# Shaping a nanobody against an organoarsenical cleaving enzyme

A glutamate juts from a helix of the trivalent organoarsenical cleaving enzyme of Thermomonospora curvata, beside a small hydrophobic patch and several more acidic residues. This surface is the site for a 124-residue nanobody. Every complex here is modelled, and every binding outcome is a prediction rather than a measurement.

Target: MSRVQLALRVPDLEASIGFYSKLFGTGPAKVRPGYANFAIAEPPLKLVLIEGAGEDATRLDHLGVEVEDSAQVGHAARRLKESGLATVEENDTACCYAVQDKVWVTGPGGEPWEVYVVKGDADTLAKADDSACCTPRDSGSAGAAVGADCC

Starting nanobody: QVQLQESGGGLVQPGGSLRLSCAASGFDSSRGLMSWVRQAPGEGREWVSGILIPGGFIDYADSVKGRFTIARDNVKNTLYLLMDSLKSDDTAVYYCAKYETTRSGGGRYRTTSWGQGTQVTVSS

A model of the two together, with the target as the first chain:
Amino acid sequence: MSRVQLALRVPDLEASIGFYSKLFGTGPAKVRPGYANFAIAEPPLKLVLIEGAGEDATRLDHLGVEVEDSAQVGHAARRLKESGLATVEENDTACCYAVQDKVWVTGPGGEPWEVYVVKGDADTLAKADDSACCTPRDSGSAGAAVGADCC
Amino acid sequence: QVQLQESGGGLVQPGGSLRLSCAASGFDSSRGLMSWVRQAPGEGREWVSGILIPGGFIDYADSVKGRFTIARDNVKNTLYLLMDSLKSDDTAVYYCAKYETTRSGGGRYRTTSWGQGTQVTVSS
Repeated sequence: MSRVQLALRVPDLEASIGFYSKLFGTGPAKVRPGYANFAIAEPPLKLVLIEGAGEDATRLDHLGVEVEDSAQVGHAARRLKESGLATVEENDTACCYAVQDKVWVTGPGGEPWEVYVVKGDADTLAKADDSACCTPRDSGSAGAAVGADCC
Repeated sequence: QVQLQESGGGLVQPGGSLRLSCAASGFDSSRGLMSWVRQAPGEGREWVSGILIPGGFIDYADSVKGRFTIARDNVKNTLYLLMDSLKSDDTAVYYCAKYETTRSGGGRYRTTSWGQGTQVTVSS
């Protein structure tokens, strides 16, 4: 089953976990240093929380669609290219404590979208750090940040 | 400030069990993620398991799920890792860690407190 992803950059991860657990009536599905996600069944939602050092308010980090397998990622990438969108593909990428295949596109307002699959855990803190794993390199945004934007 | 000291490591045969302890001093119960992290020879550190504060949510790495159990004794301020069905691949130095965001100078900083580690060796 696919689900929409909403990824938020939050100033206080523990407080946000508490709030969203109450809002959706379920605890997180994954918690790691600086990161949490929720697998919400109704509505189908992957909620991702990424702690941002120095942030005063919650902001949108990125959007996405989580799919079931790499073939669905590949199908999405082909369809998006055929529609004329600039895509960036990343395969077997260690990101946000996970190994993933994904394709990025950037919306007209600079909003990054990924279509991705989680293939397994990433098992080192260094590989799952906040530097490059979630930052789209060629998402169509001039001056797109190299660094801490994560899935 | 939190200080962490691990104990309970040792030599065990495959299939055996060990219980690791992490005594915390300078207790801070308000927030953070208390975790076990391990490092095998020649490898990077691998996050093993953690308990979220507050709320008590527990998570495990896939590699240990079903075999390891994390627990916290709030009275003794001690974190435990019960390791069952040990395999040679579990051989590592095991560290207790506390991950938290703190405020300093008007900013928020991610800080990690680490223990000294305890050696676990699984050998036939």

That glutamate is the target's Glu14, and it initially meets the binder's Arg31 and Gly32. Numbering runs sequentially along each chain, not by an antibody scheme. Swaps are always in the binder, and each variant is built on and compared with the baseline, the best design so far.

1. Are I58T and Y99R tolerated without loss of affinity? Prediction: yes, with affinity about unchanged. In CDR3, Arg99 keeps the tyrosine's contact with target Pro33 and adds a salt bridge to target Glu51, but binder Leu33 loses some packing, perhaps offsetting the gain. Position 58 in CDR2 makes no steady contact either way. The baseline stays.

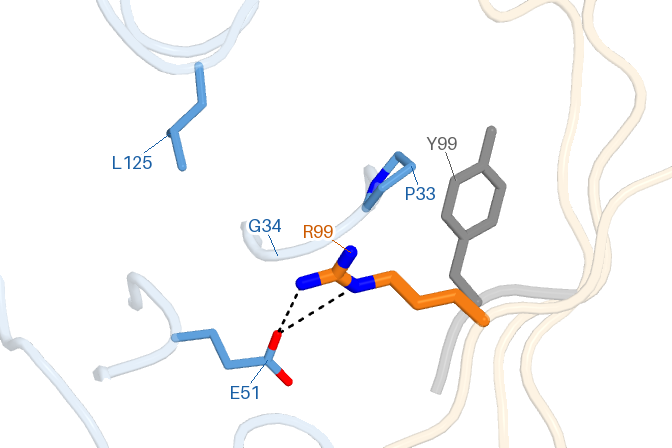
Y99R near target Pro33, Gly34 and Glu51, with the old side chain gray, the new one orange and target residues blue. Only one of the repeated predictions is pictured each time, with dashes for its possible hydrogen bonds; the text goes by what most predictions agree on, which may be fewer bonds.

2. Do G32T and I53K damage the interface? Prediction: yes, binding likely suffers badly. The backbone of CDR1's Gly32 hydrogen-bonds to target Glu14, which CDR2's Ile53 only grazes. The variant cannot be placed reliably and is dropped. Crowding around the glutamate is plausible, though neither swap can be singled out.

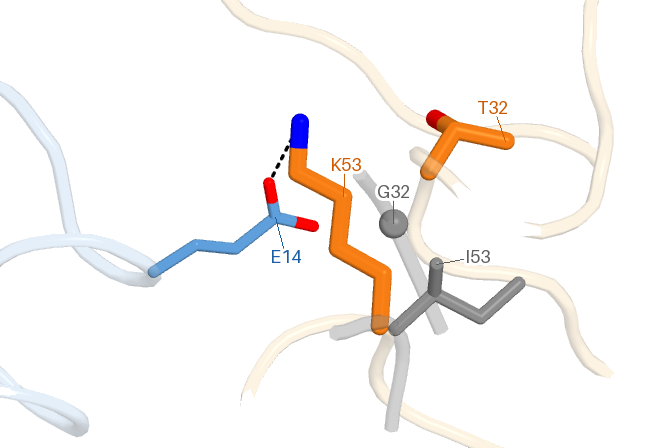
I53K and G32T beside target Glu14.

3. Does the L33Y, Y99R and T101N variant show enhanced affinity over the baseline? Prediction: no, greatly diminished. In the baseline, CDR1's Leu33 lies against target Val31, Arg32 and Pro33, Tyr99 shares that proline, and CDR3's Thr101 hydrogen-bonds to target Glu51. No dependable pose emerges to explain the loss, and the baseline stands.

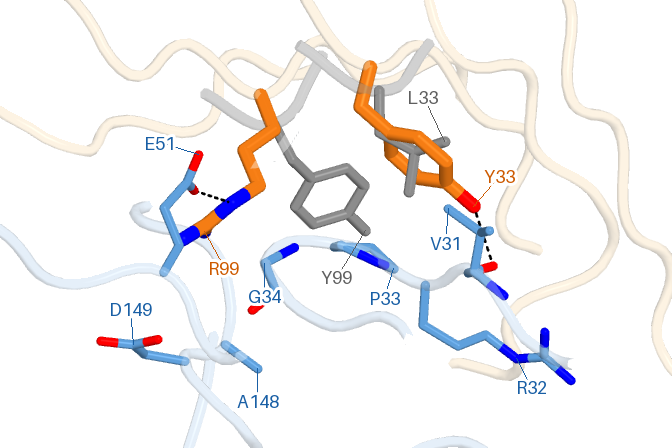
L33Y and Y99R near target Val31, Arg32, Pro33 and Glu51, with the earlier binder superposed on the variant.

4. Are P54S, G107R and R110N together affinity-enhancing, reducing or neutral? Prediction: strongly enhancing. Where CDR2's Pro54 only brushes target Glu14, Ser54 hydrogen-bonds to it through both backbone and side chain. Serine offers an amide hydrogen and a hydroxyl, both missing from proline and suited to a carboxylate. In CDR3, Asn110 gives up a salt bridge to target Glu51, and position 107 still has no steady partner. The pose shifts, and binder Tyr99 gains a hydrogen bond to that glutamate. The serine is an appealing explanation but is not tested alone. All three swaps enter the baseline.

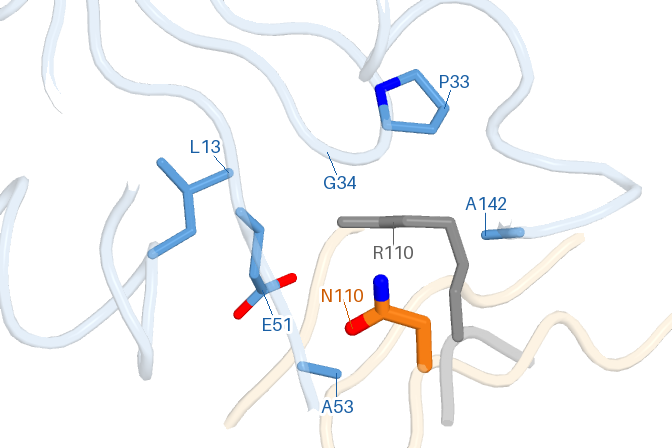
R110N with target Pro33, Gly34, Glu51 and Ala53.

5. Should the F57L, D59I and Y99S variant bind worse than the baseline? Prediction: yes, far worse. CDR2's Phe57 rests on target Pro28 and Val31, while Asp59 bonds to that valine's backbone and pairs with target Arg32. Isoleucine can make neither polar link, and serine probably cannot match Tyr99's reach to target Pro33 and Glu51. The variant has no convincing placement and is set aside.

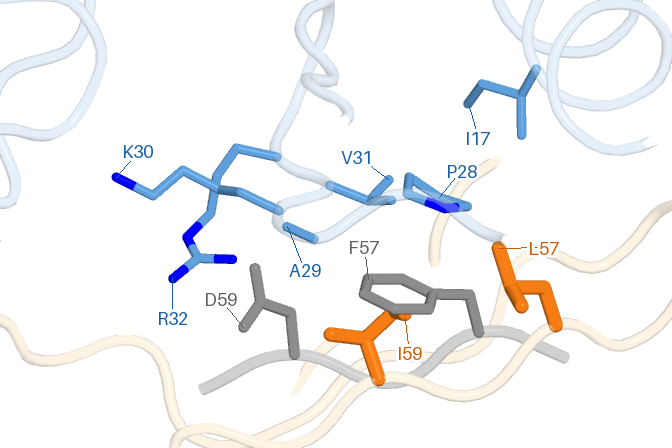
F57L and D59I with target Ile17, Pro28, Val31 and Arg32.

6. Do L33I, L52H and R108M favour binding or disfavour it? Prediction: they strongly disfavour it. The swaps reshape Leu33, put a polar ring where CDR2's Leu52 touches target Glu14 and Ile17, and remove the charge pairing CDR3's Arg108 with target Asp56. Any of these could matter, but the new pose is too uncertain to say. The baseline holds.

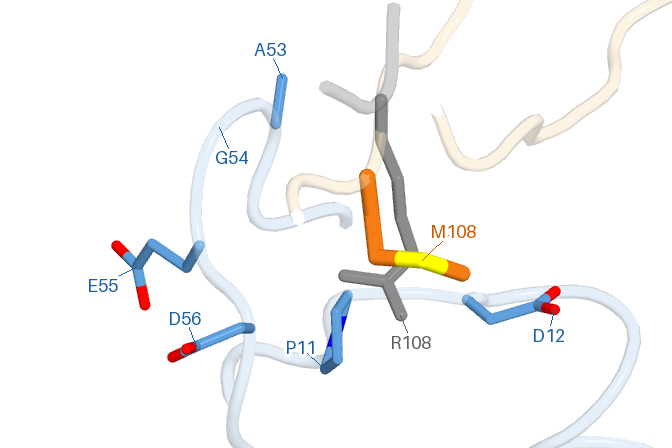
R108M among target Pro11, Asp12, Gly54 and Asp56.

7. Can the binder take I58T and N110Q without losing affinity? Prediction: yes, with little change. The longer Gln110 settles against target Glu51 and Ala53, which asparagine only skims, while position 58 again lacks a lasting contact. The extra packing brings no clear benefit, and neither swap is kept.

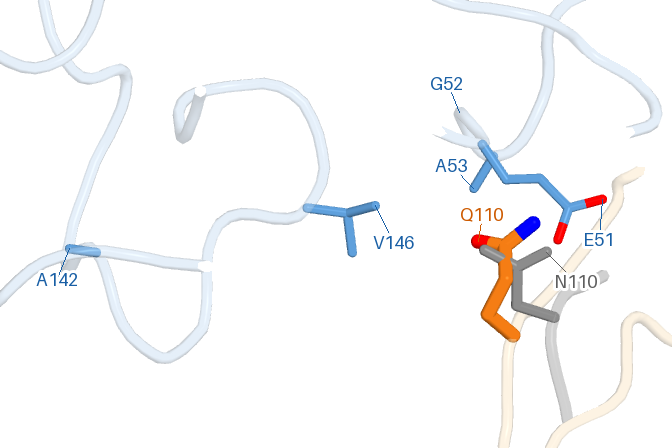
N110Q beside target Glu51, Gly52 and Ala53.

8. Would G32H, L33E and N110M harm the interface? Prediction: yes, binding likely suffers severely. Histidine adds bulk where Gly32 meets target Glu14, and glutamate puts a charge where Leu33 covers target Val31 and Pro33. Both seem costlier than replacing the lightly engaged Asn110, but without a trustworthy pose this is inference. The variant is dropped.

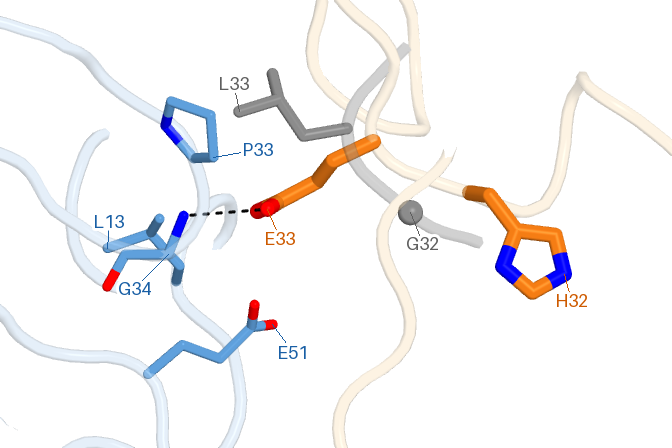
L33E and G32H near target Leu13, Pro33, Gly34 and Glu51, with the earlier binder superposed on the variant.

9. Does the Y109V and T112E variant improve on the baseline's affinity? Prediction: no, it is comparable. Neither CDR3 position holds a steady target contact before or after, which probably explains the indifference. The baseline is unchanged.

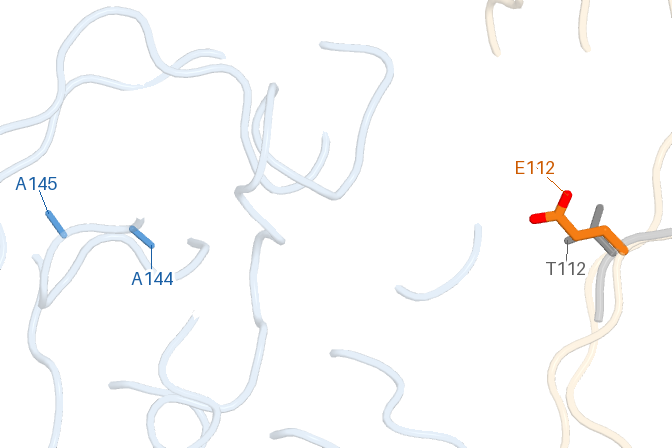
T112E with target Ala144 and Ala145.

10. Is the combination R31N, G32K and L52K affinity-enhancing, reducing or neutral? Prediction: sharply reducing. Asparagine cannot keep Arg31's salt bridge to target Asp12, and long, charged lysines replace both the glycine at target Glu14 and the leucine on target Ile17. Adding positive charge near an acidic site is evidently not enough. The variant finds no reliable pose and is discarded.

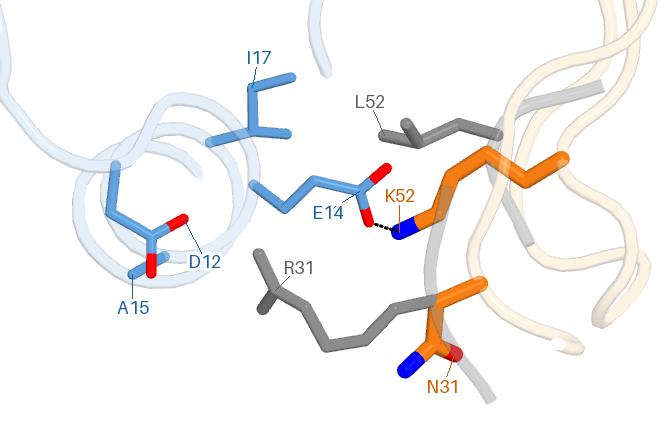
L52K and R31N with target Asp12, Glu14, Ala15 and Ile17.

11. Should L33Y, L52I and T112E leave binding weaker than the baseline's? Prediction: no, about the same. Tyr33 preserves leucine's packing and adds a hydrogen bond to the backbone of target Val31, a residue Ile52 now touches too. Binder Trp47 loses contact with target Pro33, however, and Glu112 has no steady partner. Gains and losses may cancel, and the baseline stays.

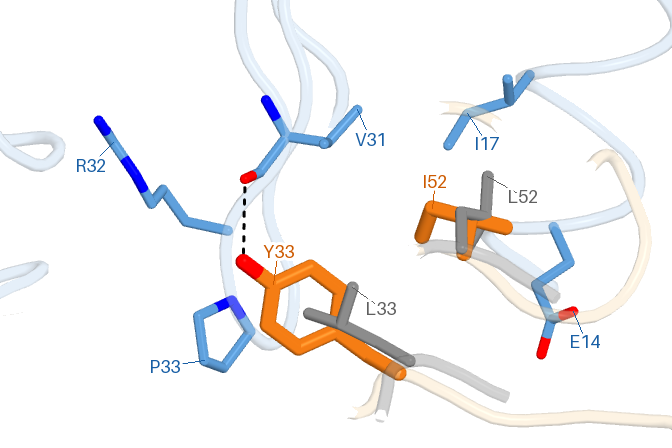
L33Y and L52I with target Glu14, Ile17, Val31, Arg32 and Pro33.

12. Do L33Y, L52V and T101N favour or disfavour binding? Prediction: they favour it. Tyr33 again bonds to the backbone of target Val31. The smaller Val52 trades target Ile17 for Val31, and Asn101 rests against target Glu51 without threonine's hydrogen bond. Since variant 11 also has Tyr33, the difference may lie with Val52, Asn101 or the combination. All three join the baseline.

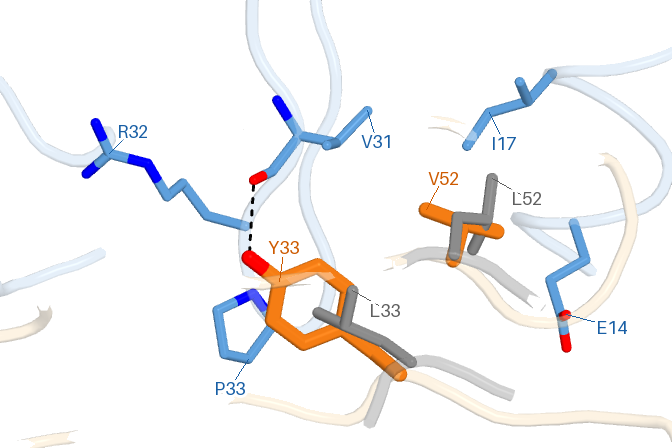
L33Y and L52V with target Glu14, Ile17, Val31, Arg32 and Pro33.

13. Are Y99R and T112E tolerated without loss of affinity? Prediction: yes, and affinity even improves. Arg99 stays on target Pro33, leaves target Gly34 and forms a salt bridge with target Glu51, while the previously unengaged position 112 just grazes the proline. The bridge is a plausible contributor, though it is not isolated and brings no net gain in variant 1. Both swaps are carried forward. The baseline now holds every swap from variant 3, suggesting that their effect depends on the surrounding sequence.

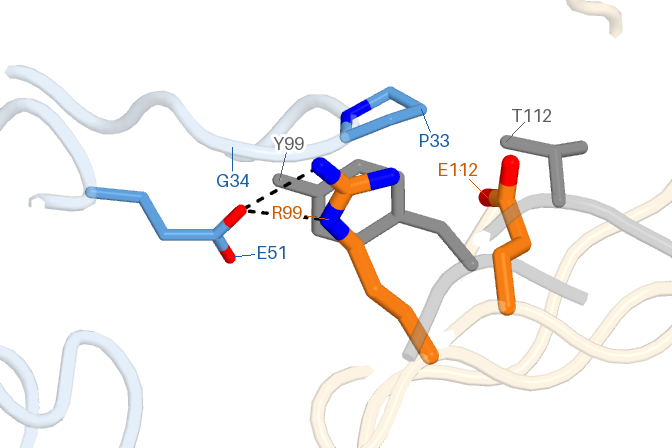
Y99R and T112E beside target Pro33, Gly34 and Glu51.

14. Do G32N and N110D damage the interface? Prediction: yes, binding likely suffers greatly. Asp110 loses asparagine's hydrogen bond to the backbone of target Gly52 and sets a negative charge beside target Glu51. Asn32 keeps the backbone bond to target Glu14, but its neighbour Tyr33 loses its hold on target Val31. Repulsion and a disturbed CDR1 may both contribute. Neither swap is kept.

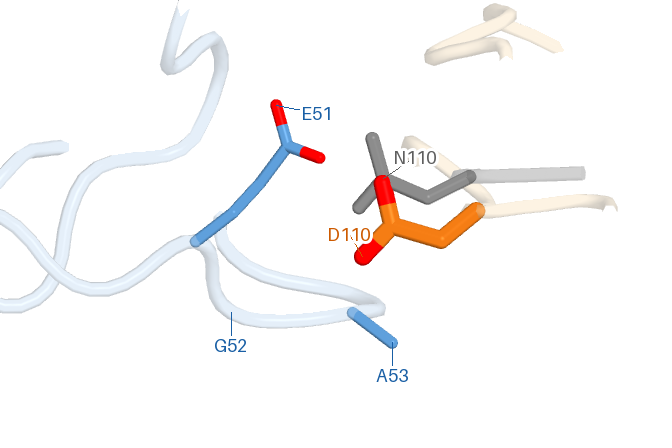
N110D beside target Glu51, Gly52 and Ala53.

The best design overall is variant 13, carrying L33Y, L52V, P54S, Y99R, T101N, G107R, R110N and T112E. Its interface is modelled with confidence, and it is predicted to bind far better than the start.

Final nanobody: QVQLQESGGGLVQPGGSLRLSCAASGFDSSRGYMSWVRQAPGEGREWVSGIVISGGFIDYADSVKGRFTIARDNVKNTLYLLMDSLKSDDTAVYYCAKRENTRSGGRRYNTESWGQGTQVTVSS

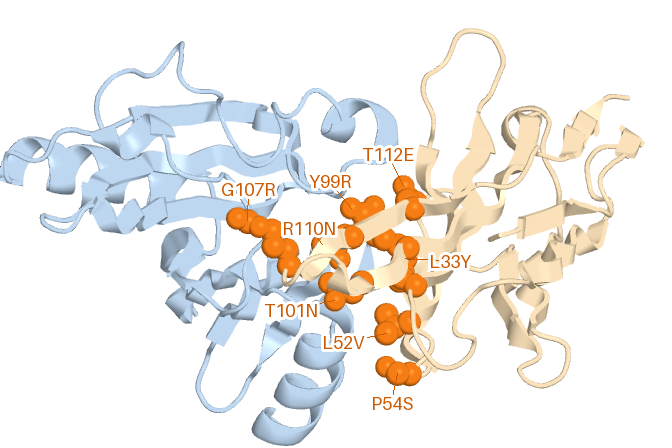
The final complex, with the target pale blue, the binder pale orange and side chains that differ from the start as orange spheres.

For this target, the predictions favour hydrogen-bond donors and well-placed arginines facing the acidic residues. Binder Gly32 and Ser54 hold target Glu14, Arg31 and Arg108 pair with target Asp12, and Arg99 meets target Glu51 alongside a neutral Asn110. On the hydrophobic patch around target Ile17, Pro28, Val31 and Pro33, they favour the binder's aromatic Tyr33 and Phe57 and a compact aliphatic residue at 52, with Asp59 bridging to target Arg32. Binder positions 58, 109 and 112 appear more forgiving.

The predictions argue against replacing binder Gly32, since every variant that does so fares far worse, though always with other swaps present. With the same caveat, they discourage acidic residues at binder positions 33 and 110, polar or charged ones at 52, and stripping away Phe57, Asp59 and the large side chain at 99 together.